Tuning a minibinder against a bacterial carboxymuconolactone decarboxylase-like domain-containing protein

The target sequence: MPLIRTISPETATGEIAELYKHIIALRGRVPNSSQIWSISPELYKQQLNFIDYYMTHKTLSAPLLACVRLLVSSNTNCQYCIDFNTALLVNLMGWQMDDVAHLKQTQQSPKLSEKENKMLTFVLKSVKNCKKADVADLNALRALGWDDADILDAVQHGARMSAIDVILNTFDVELDTVL

The starting binder, 73 residues long: MTEENRKILKSIRSLFENGYEKLDKKDADQVYFQALFLLNQIISTDDDEEVKEEAKDLKKLVKEYVKEYEKKN

Here is the predicted structure of the unmutated complex.
């Protein structure tokens, strides 16, 4: 049970019930990490729209984004997010557990392209240190073909994951596998 | 991006055809959520019409496996 009140799918009424029906129709279920937002409907909608933005992203691949989330969450010690993204890579994207271990240790992977690995490293550095970017790093990304909009979007994905990790850790959101 | 998506589609198909029915309820629910997430992402983002149609067909297949799982469990 999280440390703050949530509205379960079983007891939801009004606006939250309609939102949950929509989420279930699109995604199959409402995970615990989503339900933490249920008592703040306007912020919940914004969070879902943010997730949807990345679901339709044409240049940041699903494996790259999963790696961003996994490594950011490894740094914040959000076990929920570590487990979720590990399972995504291994169960659905064909990675092995050794590939995940290598990713955690080296912050890069031979299963990603050079272009993707450079972006991954840049995002992790940016989120971890929150400092003025090295211009040489930006120029290296541009030389690999990343547009500035993609660089912004990638850093924002990592930054938003860190913010989500704060919420999940602060309120002790349980792993979905508990029940 | 298209070649990576083909690998993902192959992995999802293999999981549902060869392992899904043996998962316990919690793992089955997570796998279903994640499969829909990835399939919707491929449908929305890949430029290759054959890959998009395969993702749509696999989405239908995944939902059939879930229906059968729910009948047995």
């Amino acid at each position: 049970m999280p440390l703050i009140r949530t509205i379960s799918p079983e007891t939801a009424t009004g606006e939250i019930a309609e939102l949950y029906k929509h989420i279930i129709a699109l995604r199959g279920r409402v995970p615990n990490s989503s339900q933490i937002w249920s008592i703040s409907p306007e912020l919940y909608k914004q969070q879902l729209n943010f997730i949807d933005y990345y679901m339709t992203h044409k240049t940041l691949s699903a494996p790259l984004l999963a790696c961003v989330r996994l490594l950011v969450s490894s740094n914040t010690n959000c076990q929920y997010c570590i487990d979720f993204n590990t399972a995504l890579l291994v169960n659905l994207m064909g990675w092995q557990m050794d590939d995940v271990a290598h990713l955690k240790q080296t912050q890069q992977s031979p299963k990603l392209s050079e272009k993707e690995n450079k972006m991954l490293t840049f995002v992790l550095k940016s989120v971890k240190n929150c400092k003025k970017a090295d211009v040489a790093d930006l120029n290296a990304l541009r030389a690999l073909g990343w547009d500035d909009a993609d660089i912004l979007d990638a850093v924002q994905h990592g930054a938003r994951m860190s913010a989500i990790d704060v919420i999940l850790n602060t309120f002790d959101v349980e792993l979905d596998t508990v029940l | 991006m298209t070649e990576e998506n083909r690998k993902i589609l192959k992995s999802i198909r293999s999981l549902f055809e060869n392992g899904y029915e043996k998962l316990d309820k919690k793992d089955a629910d997570q796998v279903y959520f994640q499969a829909l997430f990835l399939l919707n992402q491929i449908i929305s983002t890949d430029d290759d019409e054959e890959v998009k149609e395969e993702a749509k067909d696999l989405k239908k297949l995944v939902k059939e496996y879930v229906k059968e799982y729910e009948k047995k469990n």

The site included a largely hydrophobic patch of target Pro63, Phe84, Leu88, Leu92 and Met93, along with target Met55, Thr56 and the stretch from Leu26 to Pro31, which carried Arg27 and Arg29. The binder's second helix made most of the contacts, while its first helix lay against target Pro63, Leu92 and Met93. All structures and binding effects here were computed, not measured.

The first variant was Gln34Val + Ala35Ile, in the binder's second helix. Gln34 had hydrogen-bonded to the backbone of target Phe84 and rested against Phe84, Ala87, Leu88 and Leu92, while binder Ala35 had only grazed target Leu92. The model output was greatly impaired binding relative to the starting design. No reliable bound arrangement emerged. Two beta-branched residues may have suited this helix poorly, though their effects could not be separated.

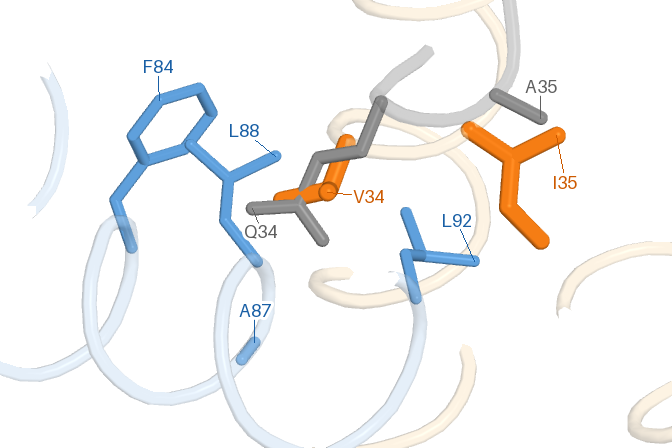
Gln34Val + Ala35Ile near target Phe84, Ala87, Leu88 and Leu92, with old side chains in gray, new ones in orange and target residues in blue. These views use one predicted model apiece and draw its polar contacts as dashes; the discussion ignores those that don't recur across predictions.

Gln30His + Ala35Arg changed two lightly engaged binder residues, the first brushing target Arg29 and Ala87 and the second target Leu92. This variant was predicted to leave the binder far less able to bind. It could not be placed on the target with confidence. Both variants that enlarged Ala35 had now fared badly, suggesting limited room there, although each carried a second change.

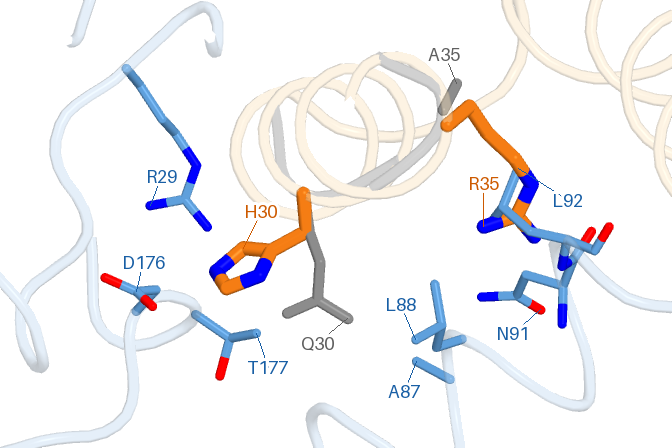
Gln30His + Ala35Arg, overlaid on the earlier design's pose, near target Arg29, Ala87 and Leu92.

Gln30Leu + Gln34Ser replaced the binder glutamine that skimmed target Arg29 and Ala87 and the one bonded to the backbone of target Phe84. The resulting binder underperformed the running best in the prediction. Leu30 settled against target Ala87, while Ser34 kept target Leu88 and Leu92 but no longer reached Phe84. Binder Phe33 also lost target Pro31 and Phe84, so the small serine may have left this region underfilled.

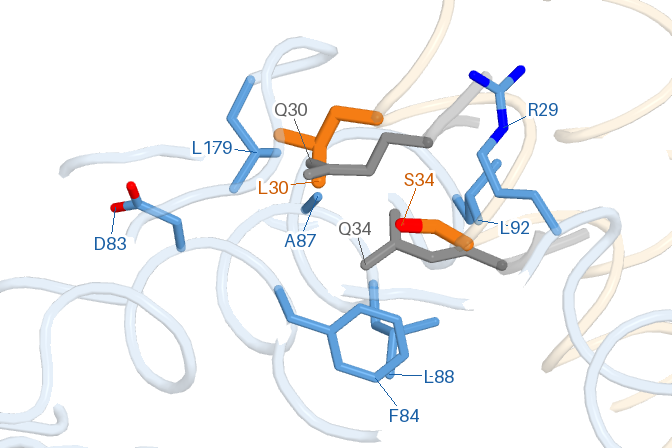
Gln30Leu + Gln34Ser near target Phe84, Ala87, Leu88 and Leu92.

Gln34Trp + Leu36His altered the binder's contacts with the target's Phe84 to Leu92 stretch and with target Arg27, respectively. Binding-wise, the variant was computed to be severely impaired. There was no dependable pose to inspect, but tryptophan may simply have been too large for the space glutamine had occupied.

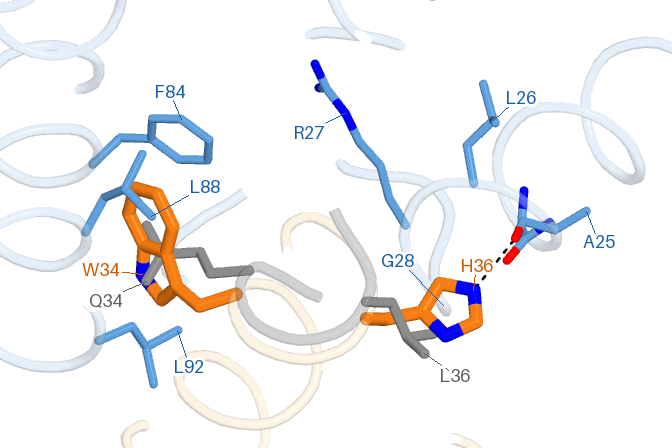
Gln34Trp + Leu36His near target Arg27, Phe84, Leu88 and Leu92.

Leu36Ile changed only the binder leucine lying against target Arg27. The model returned essentially unaltered binding, and the starting design remained the running best. Isoleucine kept the same contact, and binder Ser11 gained a hydrogen bond to the backbone of target Leu92. The exact shape of side chain 36 appeared to matter little.

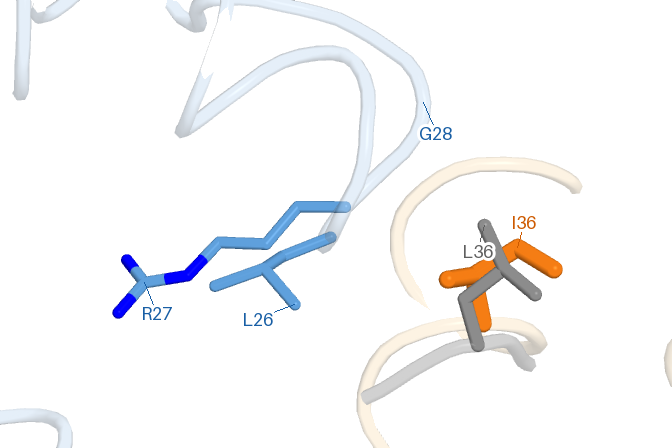
Leu36Ile beside target Leu26, Arg27 and Gly28.

In Asp29Gln + Ser44Gln, the outgoing aspartate had made a backbone hydrogen bond with target Arg29, and the serine had touched target Thr56. The variant was expected to leave the binder less able to bind. Gln29 traded that bond for contact with target Val178, Gln44 stayed on Thr56, and binder Tyr32 lost target Gly28. A looser hold on this target loop was a plausible cause.

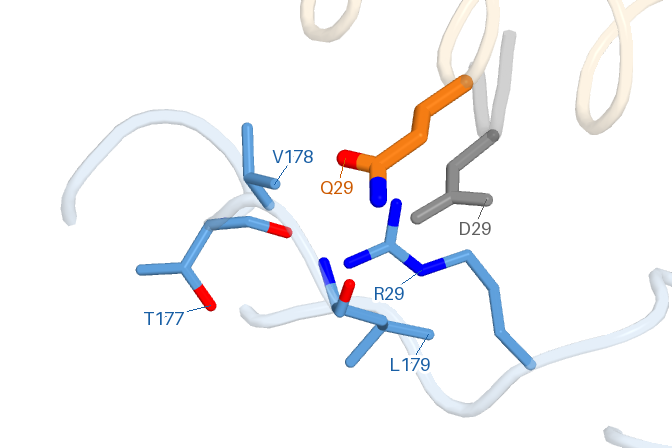
Asp29Gln with target Arg29, Thr177, Val178 and Leu179.

Phe33Tyr + Leu36Ala involved two binder residues that had leaned on target Arg27, with Phe33 also meeting target Arg29, Pro31 and Phe84. In the model, this binder performed like the running best, and it was not kept. Tyr33 hydrogen-bonded to target Arg27 but lost Arg29, which formed a salt bridge with binder Asp29. Ala36 hardly reached the target. The polar gains may have offset the lost packing.

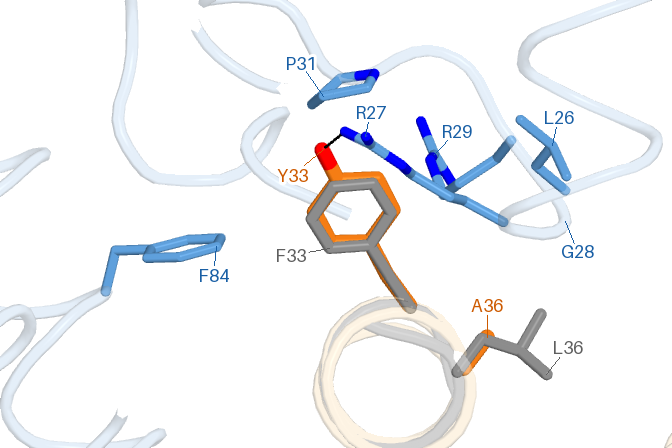
Phe33Tyr + Leu36Ala near target Arg27, Arg29, Pro31 and Phe84.

Phe37Asp put a small acid in the second helix, in place of a ring that had rested on target Met55. Predicted binding was greatly improved, and this became the running best. Asp37 kept the Met55 contact and formed a salt bridge with target Arg27. Binder Ser44 also exchanged its contact with target Thr56 for a hydrogen bond to the Met55 backbone. As a lone change, Asp37 earned the credit, probably because it offered the arginine a charged partner, which phenylalanine could not do.

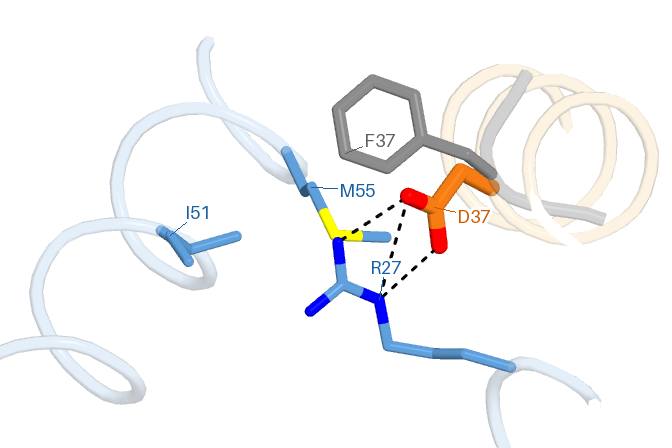
Phe37Asp with target Arg27, Ile51 and Met55.

On that new background came Gln41Met + Thr45Ser. Binder Gln41 had sat against target Met55 and Ala62, and Thr45 against target Thr56. The model indicated greatly impaired binding. Met41 kept both neighbors, but Ser45 made no lasting contact and binder Ser44 lost its new hydrogen bond. The end of the second helix may have become less well seated, through either change or both.

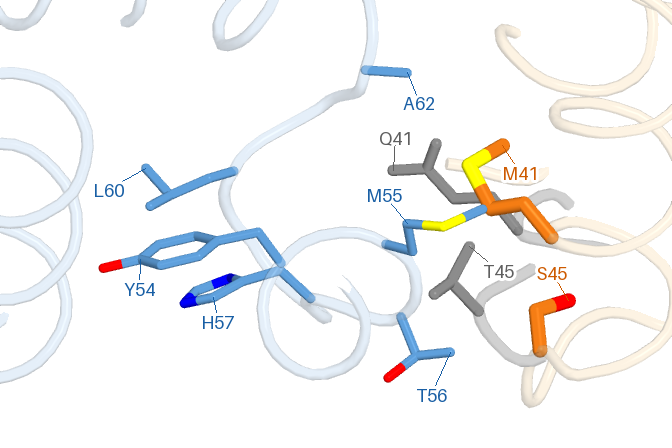
Gln41Met + Thr45Ser near target Met55, Thr56 and Ala62.

Ile12Thr + Asp27Gln made a change in each contacting helix. Ile12 by then only brushed target Leu92, and Asp27 had no steady partner. The variant was predicted to leave the binder better able to bind, and both changes were carried forward. Thr12 nestled against target Leu92 and hydrogen-bonded to its backbone, while Gln27 bonded to the backbone of target Val178. Giving two nearly idle positions polar contacts probably helped, though neither was tested alone.

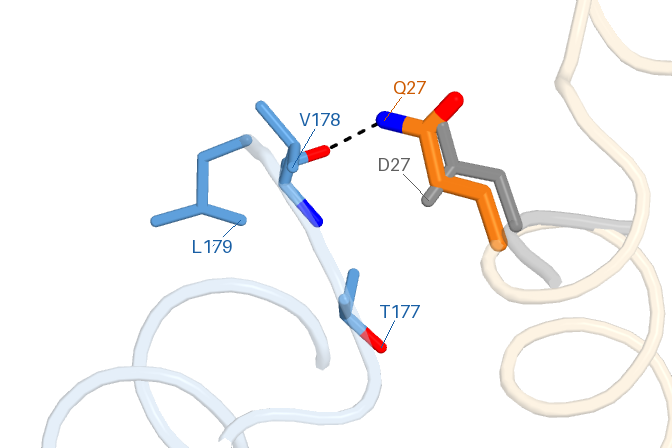
Asp27Gln beside target Thr177, Val178 and Leu179.

Glu4His + Lys26Pro replaced a first-helix glutamate touching target Pro63 and a lysine, at the start of the second helix, then touching target Asp176. The binder bearing them was computed to outperform the running best and took its place. His4 kept Pro63 and hydrogen-bonded to target Glu116, and Pro26 lay against target Thr177 and Leu179. Removing an acid near Glu116 may have relieved repulsion, and proline often suits a helix's first turn. Either could have supplied the gain.

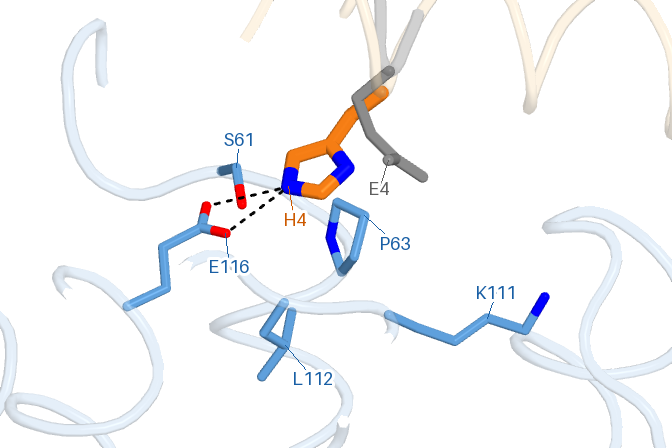
Glu4His near target Ser61, Pro63 and Glu116.

Pro26Tyr + Leu38Trp put aromatic rings where the proline had met target Thr177 and Leu179 and the leucine had met target Leu88, Leu92 and Met93. In terms of modelled binding, the variant was badly impaired. No convincing complex was found. Tryptophan could have overfilled the hydrophobic patch, and losing the proline may have added to the cost.

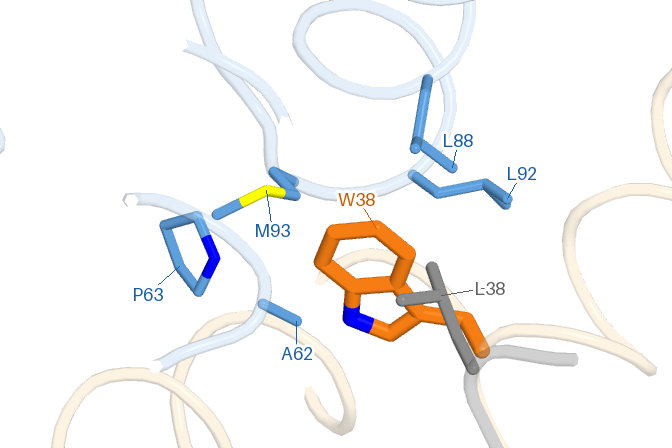
Leu38Trp near target Pro63, Leu88, Leu92 and Met93.

Met1Ile + Ile8Leu lay toward the binder's N-terminus, where Met1 had stretched along target Lys58, Thr59 and Ser61, and Ile8 had touched target Pro63 and Met93. The model output was sharply impaired binding. Ile1 reached only Ser61, while Leu8 kept both partners. Binder Leu38 also lost target Leu88 and Leu92, suggesting that even these conservative swaps disturbed the central packing.

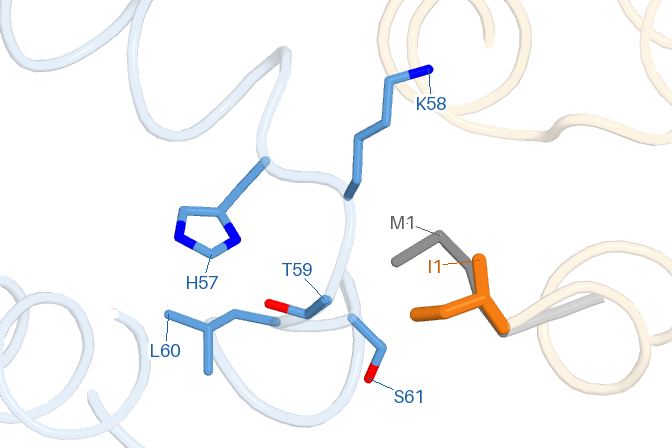
Met1Ile beside target Lys58, Thr59 and Ser61.

In Val31Glu + Gln34Ala, the valine had grazed target Asn91 and Leu92, and the glutamine had contacted target Leu88 and bonded to the Phe84 backbone. The variant was expected to be less able to bind. Glu31 gained a hydrogen bond to target Asn91, but Ala34 scarcely reached its neighbors. As with serine, a short side chain at 34 probably gave up too much contact.

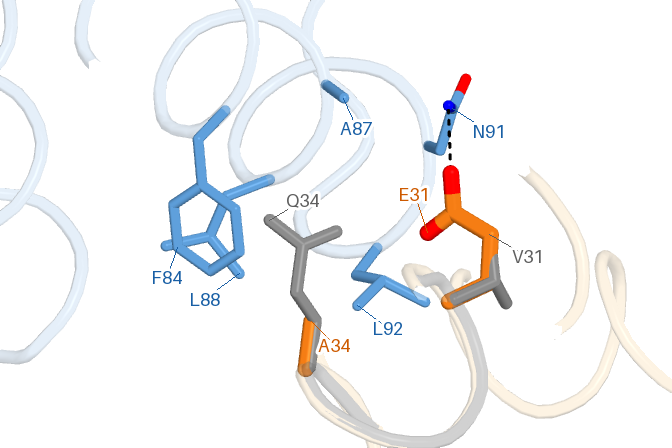
Val31Glu + Gln34Ala near target Phe84, Leu88, Asn91 and Leu92.

Ser11Asp + Leu38Asn changed a serine that had touched target Met93 and bonded to the Gly94 backbone, along with the leucine on target Leu88, Leu92 and Met93. This binder fell far short of the running best in the prediction. Its placement was too uncertain to read contacts from. Asparagine likely suited the hydrophobic patch poorly, and aspartate would lack serine's ability to donate a hydrogen bond.

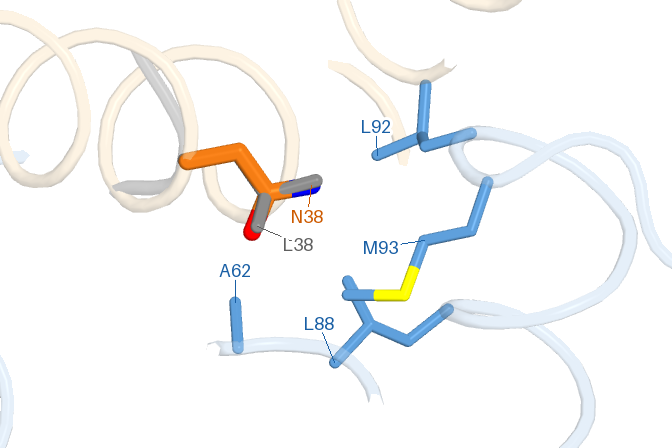
Leu38Asn, overlaid on the earlier design's pose, with target Ala62, Leu88, Leu92 and Met93.

Gln34Leu, on its own, replaced the binder glutamine that lay on target Phe84 and Leu88 and bonded to the Phe84 backbone. Predicted binding was about unchanged, so glutamine stayed. Leu34 lacked the hydrogen bond but covered target Phe84, Ala87, Leu88 and Leu92. The bond therefore seemed dispensable when a similarly sized side chain supplied enough packing.

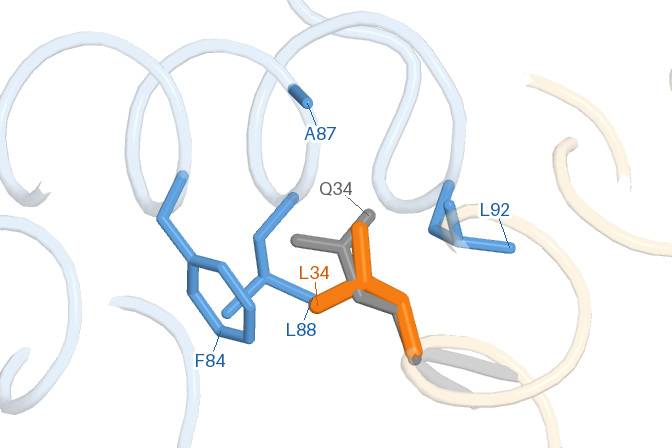
Gln34Leu with target Phe84, Ala87, Leu88 and Leu92.

The best design overall carried Glu4His + Ile12Thr + Lys26Pro + Asp27Gln + Phe37Asp. It had a confidently modelled interface and was predicted to bind far better than the start.

Its sequence: MTEHNRKILKSTRSLFENGYEKLDKPQADQVYFQALDLLNQIISTDDDEEVKEEAKDLKKLVKEYVKEYEKKN

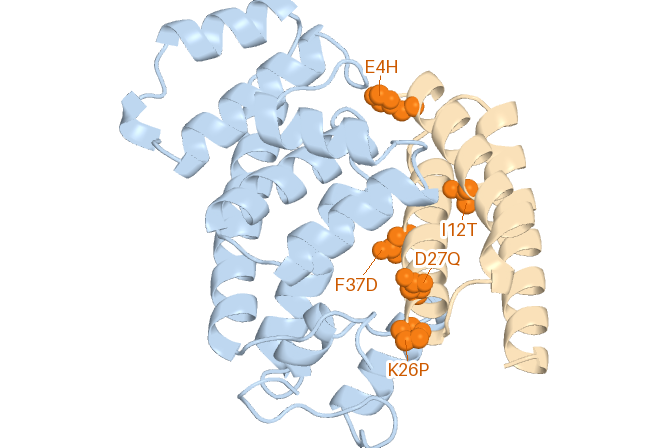
The final complex, with the target in pale blue, the binder in pale orange and side chains that differ from the start as orange spheres.

For this target, the predictions most clearly favored aspartate at binder position 37, within reach of target Arg27. They also favored keeping a closely fitted center: Ile8 and Leu38 on the hydrophobic patch, an aromatic ring at 33, a medium-sized glutamine or leucine at 34, and a small residue at 35. Binder position 36 appeared more tolerant.

Around that center, the predictions favored binder Thr12 with Gln27, and His4 with Pro26. These were supported only as pairs, and the Gln27 hydrogen bond was not among the final contacts. Binder Met1, Ser11, Asp29, Gln41, Ser44 and Thr45 looked worth retaining. Judging from paired changes, the things to avoid were very small, beta-branched or bulky residues at 34, larger residues at 35, bulky or polar ones at 38, and shorter side chains at 1 and 45.